Biochemist: The target is small ribosomal subunit protein uS15 from Arthrobacter sp.

Target sequence: MALDAAVKQSIIKDFATSEGDTGSPEVQVAVLTQRIKDLTEHMKEHKHDFHTQRGLLAMVGRRKRMLTYLKNTDINRYRALIERLGLRR

Starting minibinder: SDSLMRLSEKQEAALVRAIERLIRRAEAGEEEDEEDEDELDDNGIAALKGAFELMRIFRIIEQNPKSSPKNKKKAKAAIKRLNKRAEAILAANN

Here is the predicted structure of the unmutated complex.
């Protein structure tokens, strides 16, 4: 299930670290987090959709790599992002 | 895989039981981990991958015309259980 363009733009605007930011770790992780949420809901109803399963694995892996990068380069930005997205539990 | 479709009913039942035991052991091991819970870590990603891979194996059994109704029922139950596990892994780290 593709992320709605209006929703994606809203997330980009909300998580941008500066005006025009579409590619920072914060933006990319925020978009991935919403996509993971959407695909997880789809997975609940479609247990045999292997394309969704592969997509989820790819996205959680990419999100982890980006979060690891942010953690290693700026721990305060990392902690703020984790808290804002509710990822730490 | 094609080789899974050629198993005898007895071999298939043994495989199903072995995989069910592995699932239960993995679930029990996770409850002992009280370490850092920052986002989905490598162990969580590996667990998610394992759950999806096992679901694929059970799907092959479920769809195999040569599998007994008993093994197909067990495969269907295992897929449901594994999907709930994957859901829980994703919800805990989302």
């Amino acid at each position: 299930m593709a992320l709605d363009a209006a929703v994606k733009q809203s997330i980009i605007k909300d998580f941008a670290t500066s005006e025009g930011d579409t590619g920072s770790p914060e933006v990319q992780v925020a978009v991935l987090t919403q996509r993971i949420k959407d695909l997880t809901e789809h997975m609940k109803e479609h247990k045999h959709d292997f394309h969704t399963q592969r997509g989820l694995l790819a996205m959680v892996g990419r999100r982890k790599r980006m979060l690891t990068y942010l953690k290693n380069t700026d721990i305060n930005r990392y902690r703020a992002l984790i808290e804002r997205l509710g990822l730490r539990r | 895989s094609d080789s899974l479709m050629r198993l005898s009913e007895k071999q298939e039942a043994a495989l199903v039981r072995a995989i069910e035991r592995l699932i239960r052991r993995a679930e029990a091991g996770e409850e002992e981990d009280e370490e850092d819970e920052d986002e989905l870590d490598d162990n969580g990603i590996a667990a998610l991958k394992g759950a999806f891979e096992l679901m694929r194996i059970f799907r092959i059994i479920e769809q195999n015309p040569k599998s007994s109704p008993k093994n197909k029922k067990k495969a269907k139950a295992a897929i449901k259980r594994l999907n709930k596990r994957a859901e829980a892994i994703l919800a805990a780290n989302n």

Structural biologist: Every structure and effect here comes from computational prediction rather than measurement.

Biochemist: What does F52D+M55T, in the binder's second helix, do in round one?

Structural biologist: It is predicted to be strongly deleterious. In the starting design, F52 rests against the target's M43, Q53, L56 and L57, and M55 against its K47. The variant cannot be placed reliably on the target. A charge on that largely hydrophobic patch is a plausible cause, though M55T may contribute. The starting design remains the incumbent.

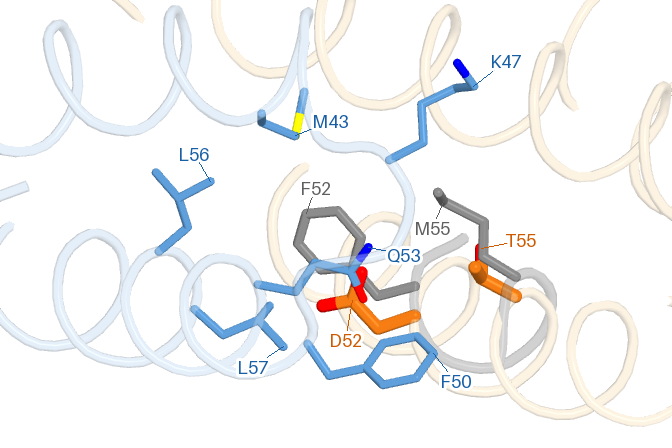
F52D+M55T overlaid on the starting pose near target M43, K47, F50, Q53, L56 and L57, with old side chains gray, new ones orange and target residues blue. Each close-up shows one of several predicted models, with close polar atoms joined by dashes; the description keeps to bonds found in a majority of the models.

Biochemist: And R59W+N93L, in the second and third helices?

Structural biologist: Predicted affinity is much higher, and this becomes the incumbent. Tryptophan lies against target H48 and F50 as arginine does, but without the hydrogen bond to H48. Leucine keeps the backbone hydrogen bond to target R63 and adds packing on V60. Extra hydrophobic contact may help, as may shedding a positive charge near a basic target, but this round cannot divide the credit.

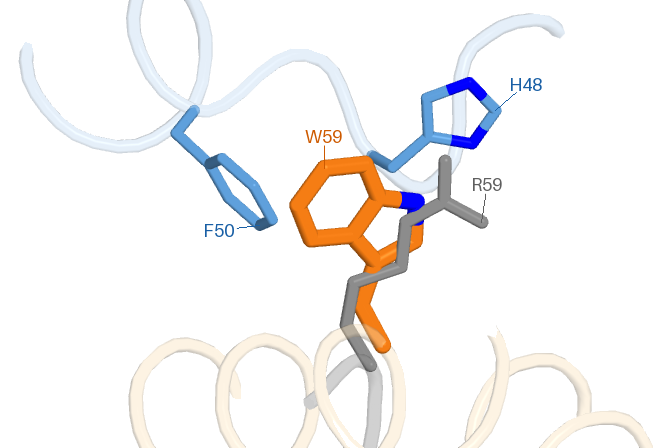
R59W beside target H48 and F50.

Biochemist: How does D41E+F52N, in the second helix, compare with that?

Structural biologist: The predicted effect is negative, so neither is kept. Binder position 41 still touches target K64 and gains a salt bridge to R88. N52 hydrogen-bonds to target Q53 and the F50 backbone and touches R54 and L57, but lacks phenylalanine's contacts with M43 and L56. The binder also shifts its placement. The new polar bonds probably fail to repay the lost hydrophobic packing.

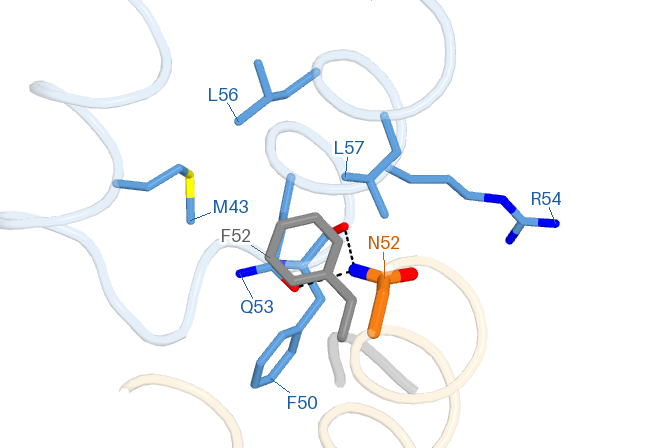
F52N among target M43, F50, Q53, R54, L56 and L57.

Biochemist: What about M55Q+W59F, farther along that helix?

Structural biologist: The pair is predicted to be neutral, and the incumbent stays. Position 55 trades packing against target K47 for a hydrogen bond to Q53, while phenylalanine covers target H48 and F50 as tryptophan does. Binder E62 also picks up a hydrogen bond to H48. These exchanges may be individually minor, or they may cancel.

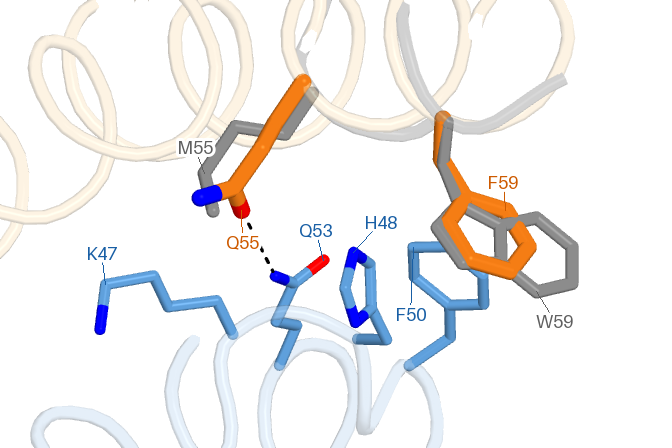
M55Q+W59F with target K47, H48, F50 and Q53.

Biochemist: Round five is S3A, in the first helix. What happens?

Structural biologist: Predicted affinity is essentially unchanged. Neither serine nor alanine makes a persistent contact with the target, so removing the hydroxyl presumably costs the interface nothing. The incumbent keeps serine.

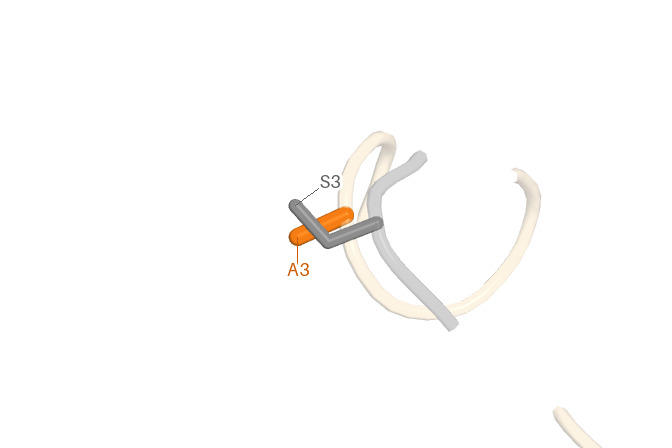
S3A, with no target residue near enough to show.

Biochemist: And E87L, in the third helix?

Structural biologist: Its predicted effect is neutral, and it is not adopted. Glutamate forms a salt bridge with target K44; leucine gives that up, stays against K44 and reaches T40. Elsewhere, binder F52 loses touch with target M43. Nonpolar contact at 87 seems able to stand in for the charge pair.

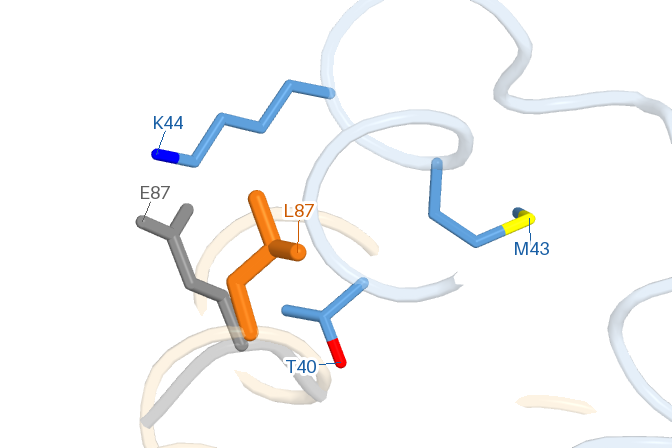
E87L near target T40, M43 and K44.

Biochemist: What comes of G44L, in the binder's second helix?

Structural biologist: This substitution is predicted to be beneficial and joins the incumbent. Neither residue consistently touches the target, so direct contacts don't explain it. Elsewhere, target K71 exchanges a salt bridge with binder E37 for one with D38 and gains contact with E34, while binder E87 loses its bridge to target K44 and meets M43. Leucine favors helices far more than glycine does, so it may steady this binding helix.

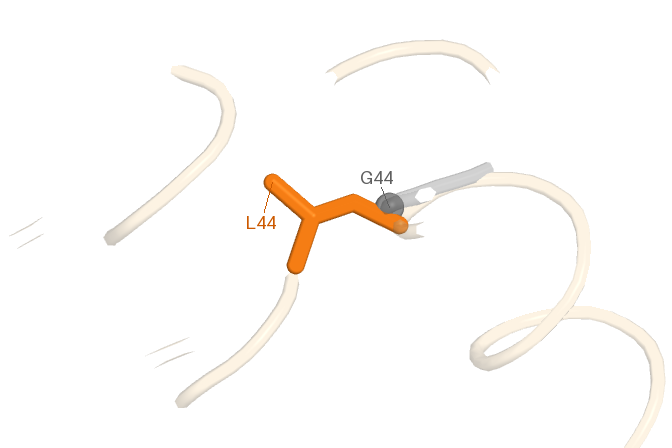
G44L, with no target residue within drawing range.

Biochemist: On that background, what does L48K+L93F do?

Structural biologist: Predicted affinity is far lower, and the pair is dropped. In the incumbent, L48 in the second helix meets target L57, and L93 meets target V60. The variant has no dependable placement from which to read contacts. Lysine would bring charge to a hydrophobic spot, and phenylalanine may be too bulky beside V60; either could be responsible.

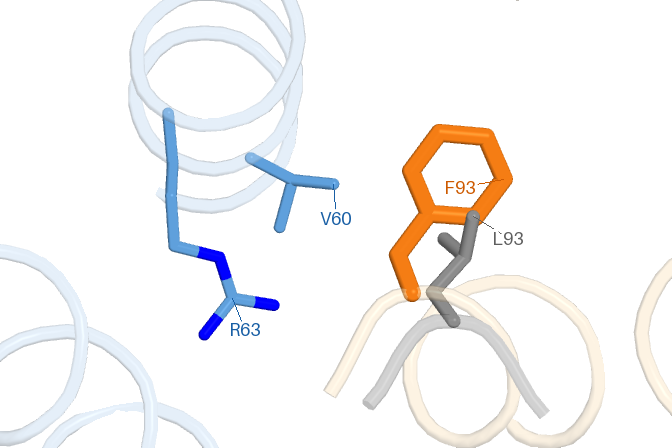
L93F beside target V60 and R63.

Biochemist: How about D38A+L93A?

Structural biologist: The predicted effect is strongly negative, so the incumbent holds. D38, in the second helix, touches target K64 and forms a salt bridge with K71, whereas alanine only grazes K64. At 93, alanine loses the packing on target V60 and the backbone hydrogen bond, merely brushing R63. A charge pair and a hydrophobic contact disappear together, so their separate costs are unknown.

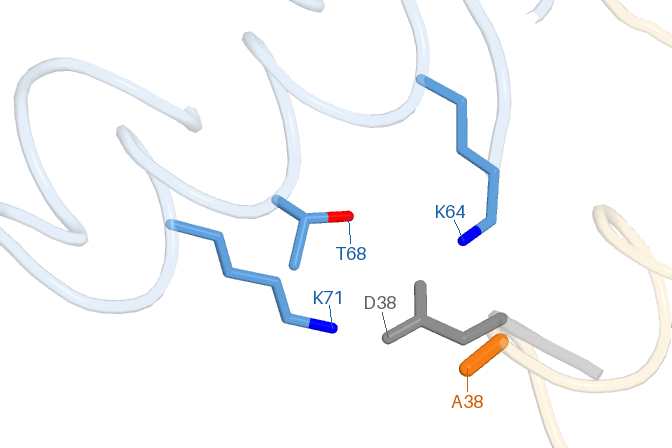
D38A with target K64, T68 and K71.

Biochemist: What does W59E do by itself?

Structural biologist: It is predicted to be neutral, and tryptophan stays. Glutamate gives up target F50 but still touches H48 and hydrogen-bonds to it. An aromatic ring therefore looks dispensable here. That suggests the gain in round two owes more to N93L, or to removing arginine, than to tryptophan itself.

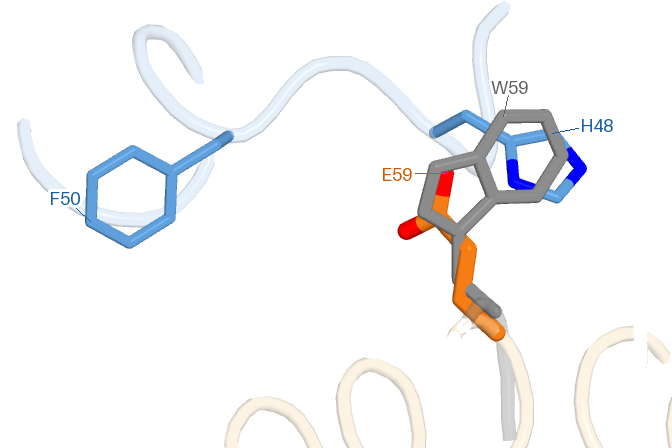
W59E next to target H48 and F50.

Biochemist: And L48R+R56E, both in the second helix?

Structural biologist: Together they are predicted to be severely deleterious and are discarded. The incumbent sets L48 against target L57 and R56 against target F50, but the variant's binding arrangement is too uncertain to describe. As with L48K, a charge replaces a hydrophobic contact, which makes 48 a suspect. The charge reversal at 56 could also matter.

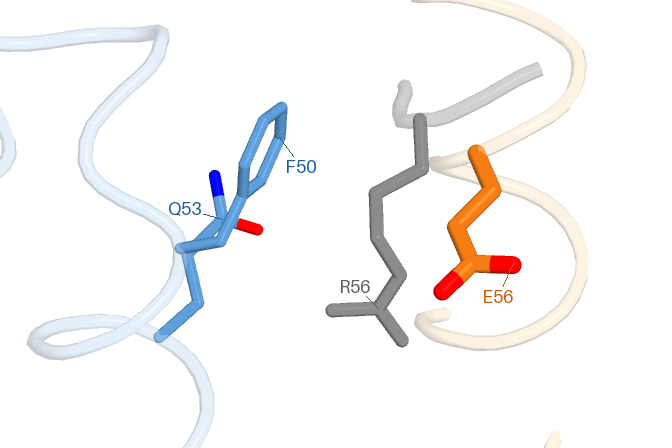
R56E overlaid on the incumbent's pose, near target F50 and Q53.

Biochemist: Round twelve is N94D, at the binder's C terminus. How does it fare?

Structural biologist: There is no appreciable change in predicted affinity. Asparagine makes a backbone-to-backbone hydrogen bond with target R88; aspartate instead forms a salt bridge with R63 and leans on L87. This terminal loop residue appears to have comparable alternatives, and N94 is retained.

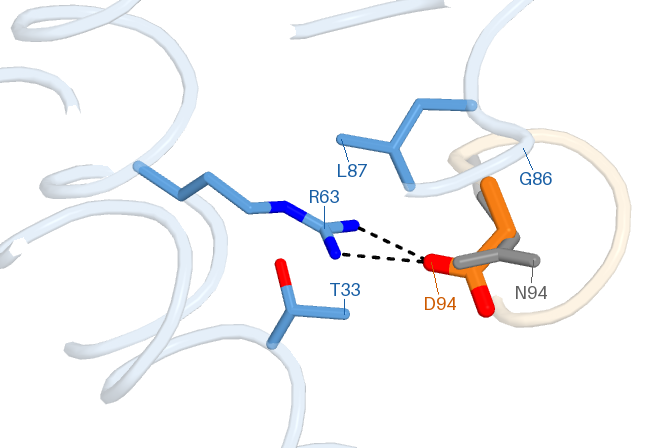
N94D among target T33, R63, G86 and L87.

Biochemist: What about E34I+F52Y, in the second helix?

Structural biologist: Predicted affinity is lower, so neither carries forward. Isoleucine loses glutamate's contact with target K71. Tyrosine keeps target Q53 and L57 but loses M43 and L56, and binder N83 and A86 also part from M43. The added hydroxyl may suit this hydrophobic patch poorly, although E34I could share the blame.

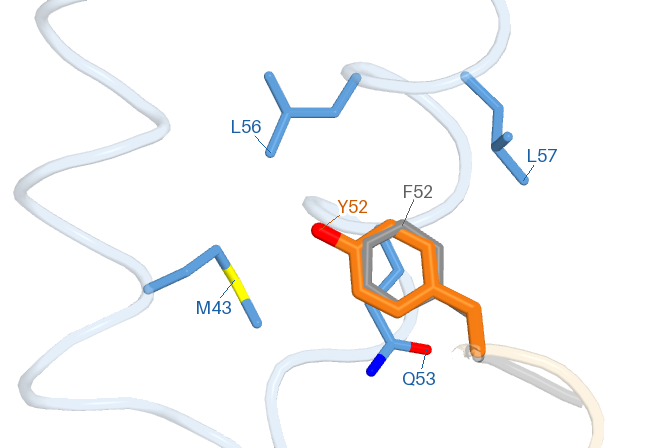
F52Y with target M43, Q53, L56 and L57.

Biochemist: And W59F alone?

Structural biologist: The predicted effect is neutral, leaving the incumbent in place. The smaller ring contacts the same target residues, H48 and F50, so tryptophan's extra surface seems to add little. Read alongside round four, this suggests that M55Q is tolerated too.

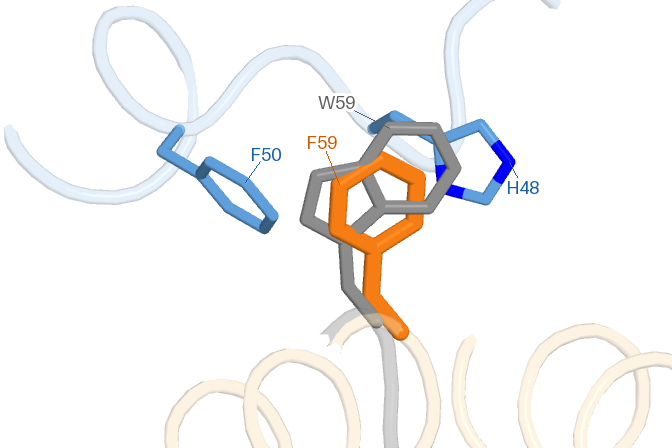
W59F beside target H48 and F50.

Biochemist: What happens with A91Q, in the third helix?

Structural biologist: Predicted affinity stays about level, and alanine is kept. Neither side chain has a lasting contact with the target. Nearby, binder E87 regains its salt bridge with target K44 and loses contact with M43, apparently an even exchange.

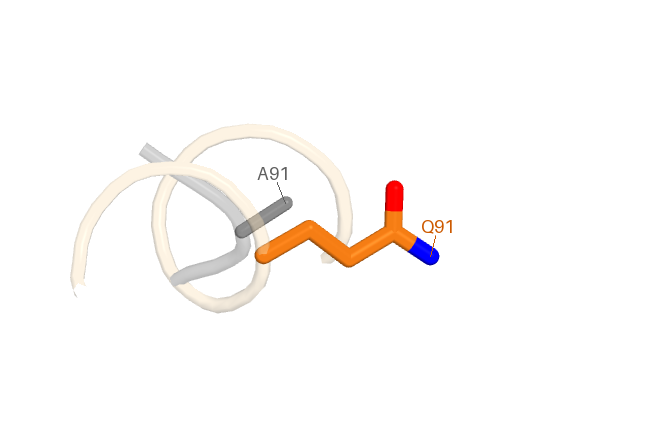
A91Q, with no target residue close enough to appear.

Biochemist: How does E37D+N94Q do?

Structural biologist: It is predicted to be neutral and is not taken up. E37, in the second helix, lies against target R89 and forms a salt bridge with it, while the shorter aspartate scarcely reaches it. Q94 preserves the main-chain hydrogen bond with target R88, which needs no particular side chain. The bridge from 37 seems expendable, perhaps because binder D41 also pairs with R89.

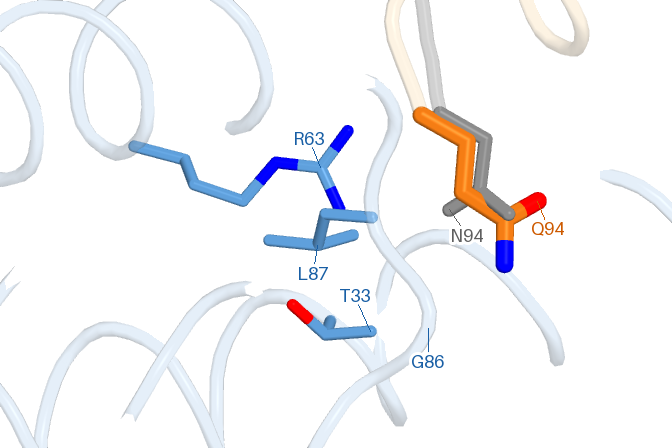
N94Q near target T33, R63, G86 and L87.

Biochemist: And L48D+N83D?

Structural biologist: The predicted effect is large and negative, and the incumbent stands. L48 normally covers target L57, while N83, in the third helix, touches target M43 and K47 and hydrogen-bonds to the M43 backbone. No trustworthy complex emerges for the variant. Aspartate is a poor partner for leucine and cannot donate a side-chain hydrogen bond as asparagine can, so both substitutions may hurt.

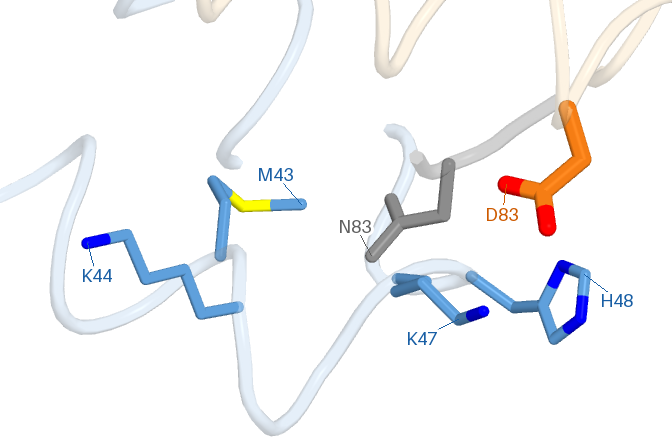
N83D among target M43, K44, K47 and H48.

Biochemist: Which design is best overall?

Structural biologist: The one carrying G44L+R59W+N93L, whose predicted affinity is much higher than the starting design's.

Its sequence: SDSLMRLSEKQEAALVRAIERLIRRAEAGEEEDEEDEDELDDNLIAALKGAFELMRIFWIIEQNPKSSPKNKKKAKAAIKRLNKRAEAILAALN

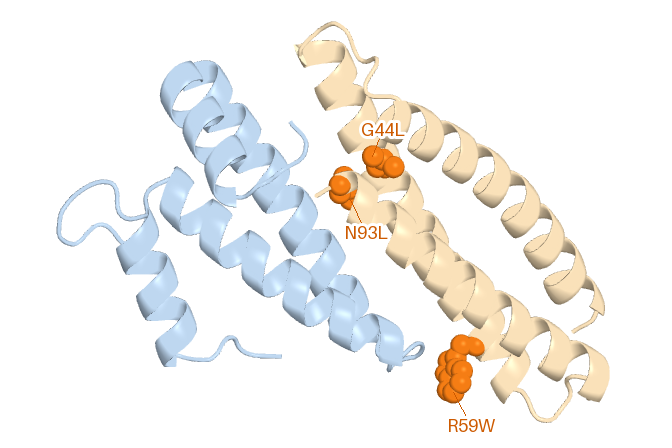
The whole final complex, with the target pale blue, the binder pale orange and the G44L+R59W+N93L side chains as orange spheres.

Biochemist: What does this target want from a binder?

Structural biologist: The predictions favor a hydrophobic center presented by two helices: binder F52 against target M43, L56 and L57, binder L48 against L57, and binder L93 against V60. The evidence for each comes from paired substitutions. Binder I45 and L90 extend that surface, though neither is varied. Leucine is also favored over glycine at binder position 44, possibly for helix stability.

Around the center, the favored design places acidic D38, D41 and D42 near the target's K64, K71 and R89, and keeps binder N83 hydrogen-bonded to the target backbone. Binder position 59 accepts tryptophan, phenylalanine or glutamate, and 3, 37, 55, 87, 91 and 94 show some latitude. The predictions argue against charge at 48, polar groups at 52, and much smaller or bulkier residues at 93. They also suggest caution about removing D38 or making 56 or 83 acidic, since those changes appear only in pairs predicted to be strongly deleterious.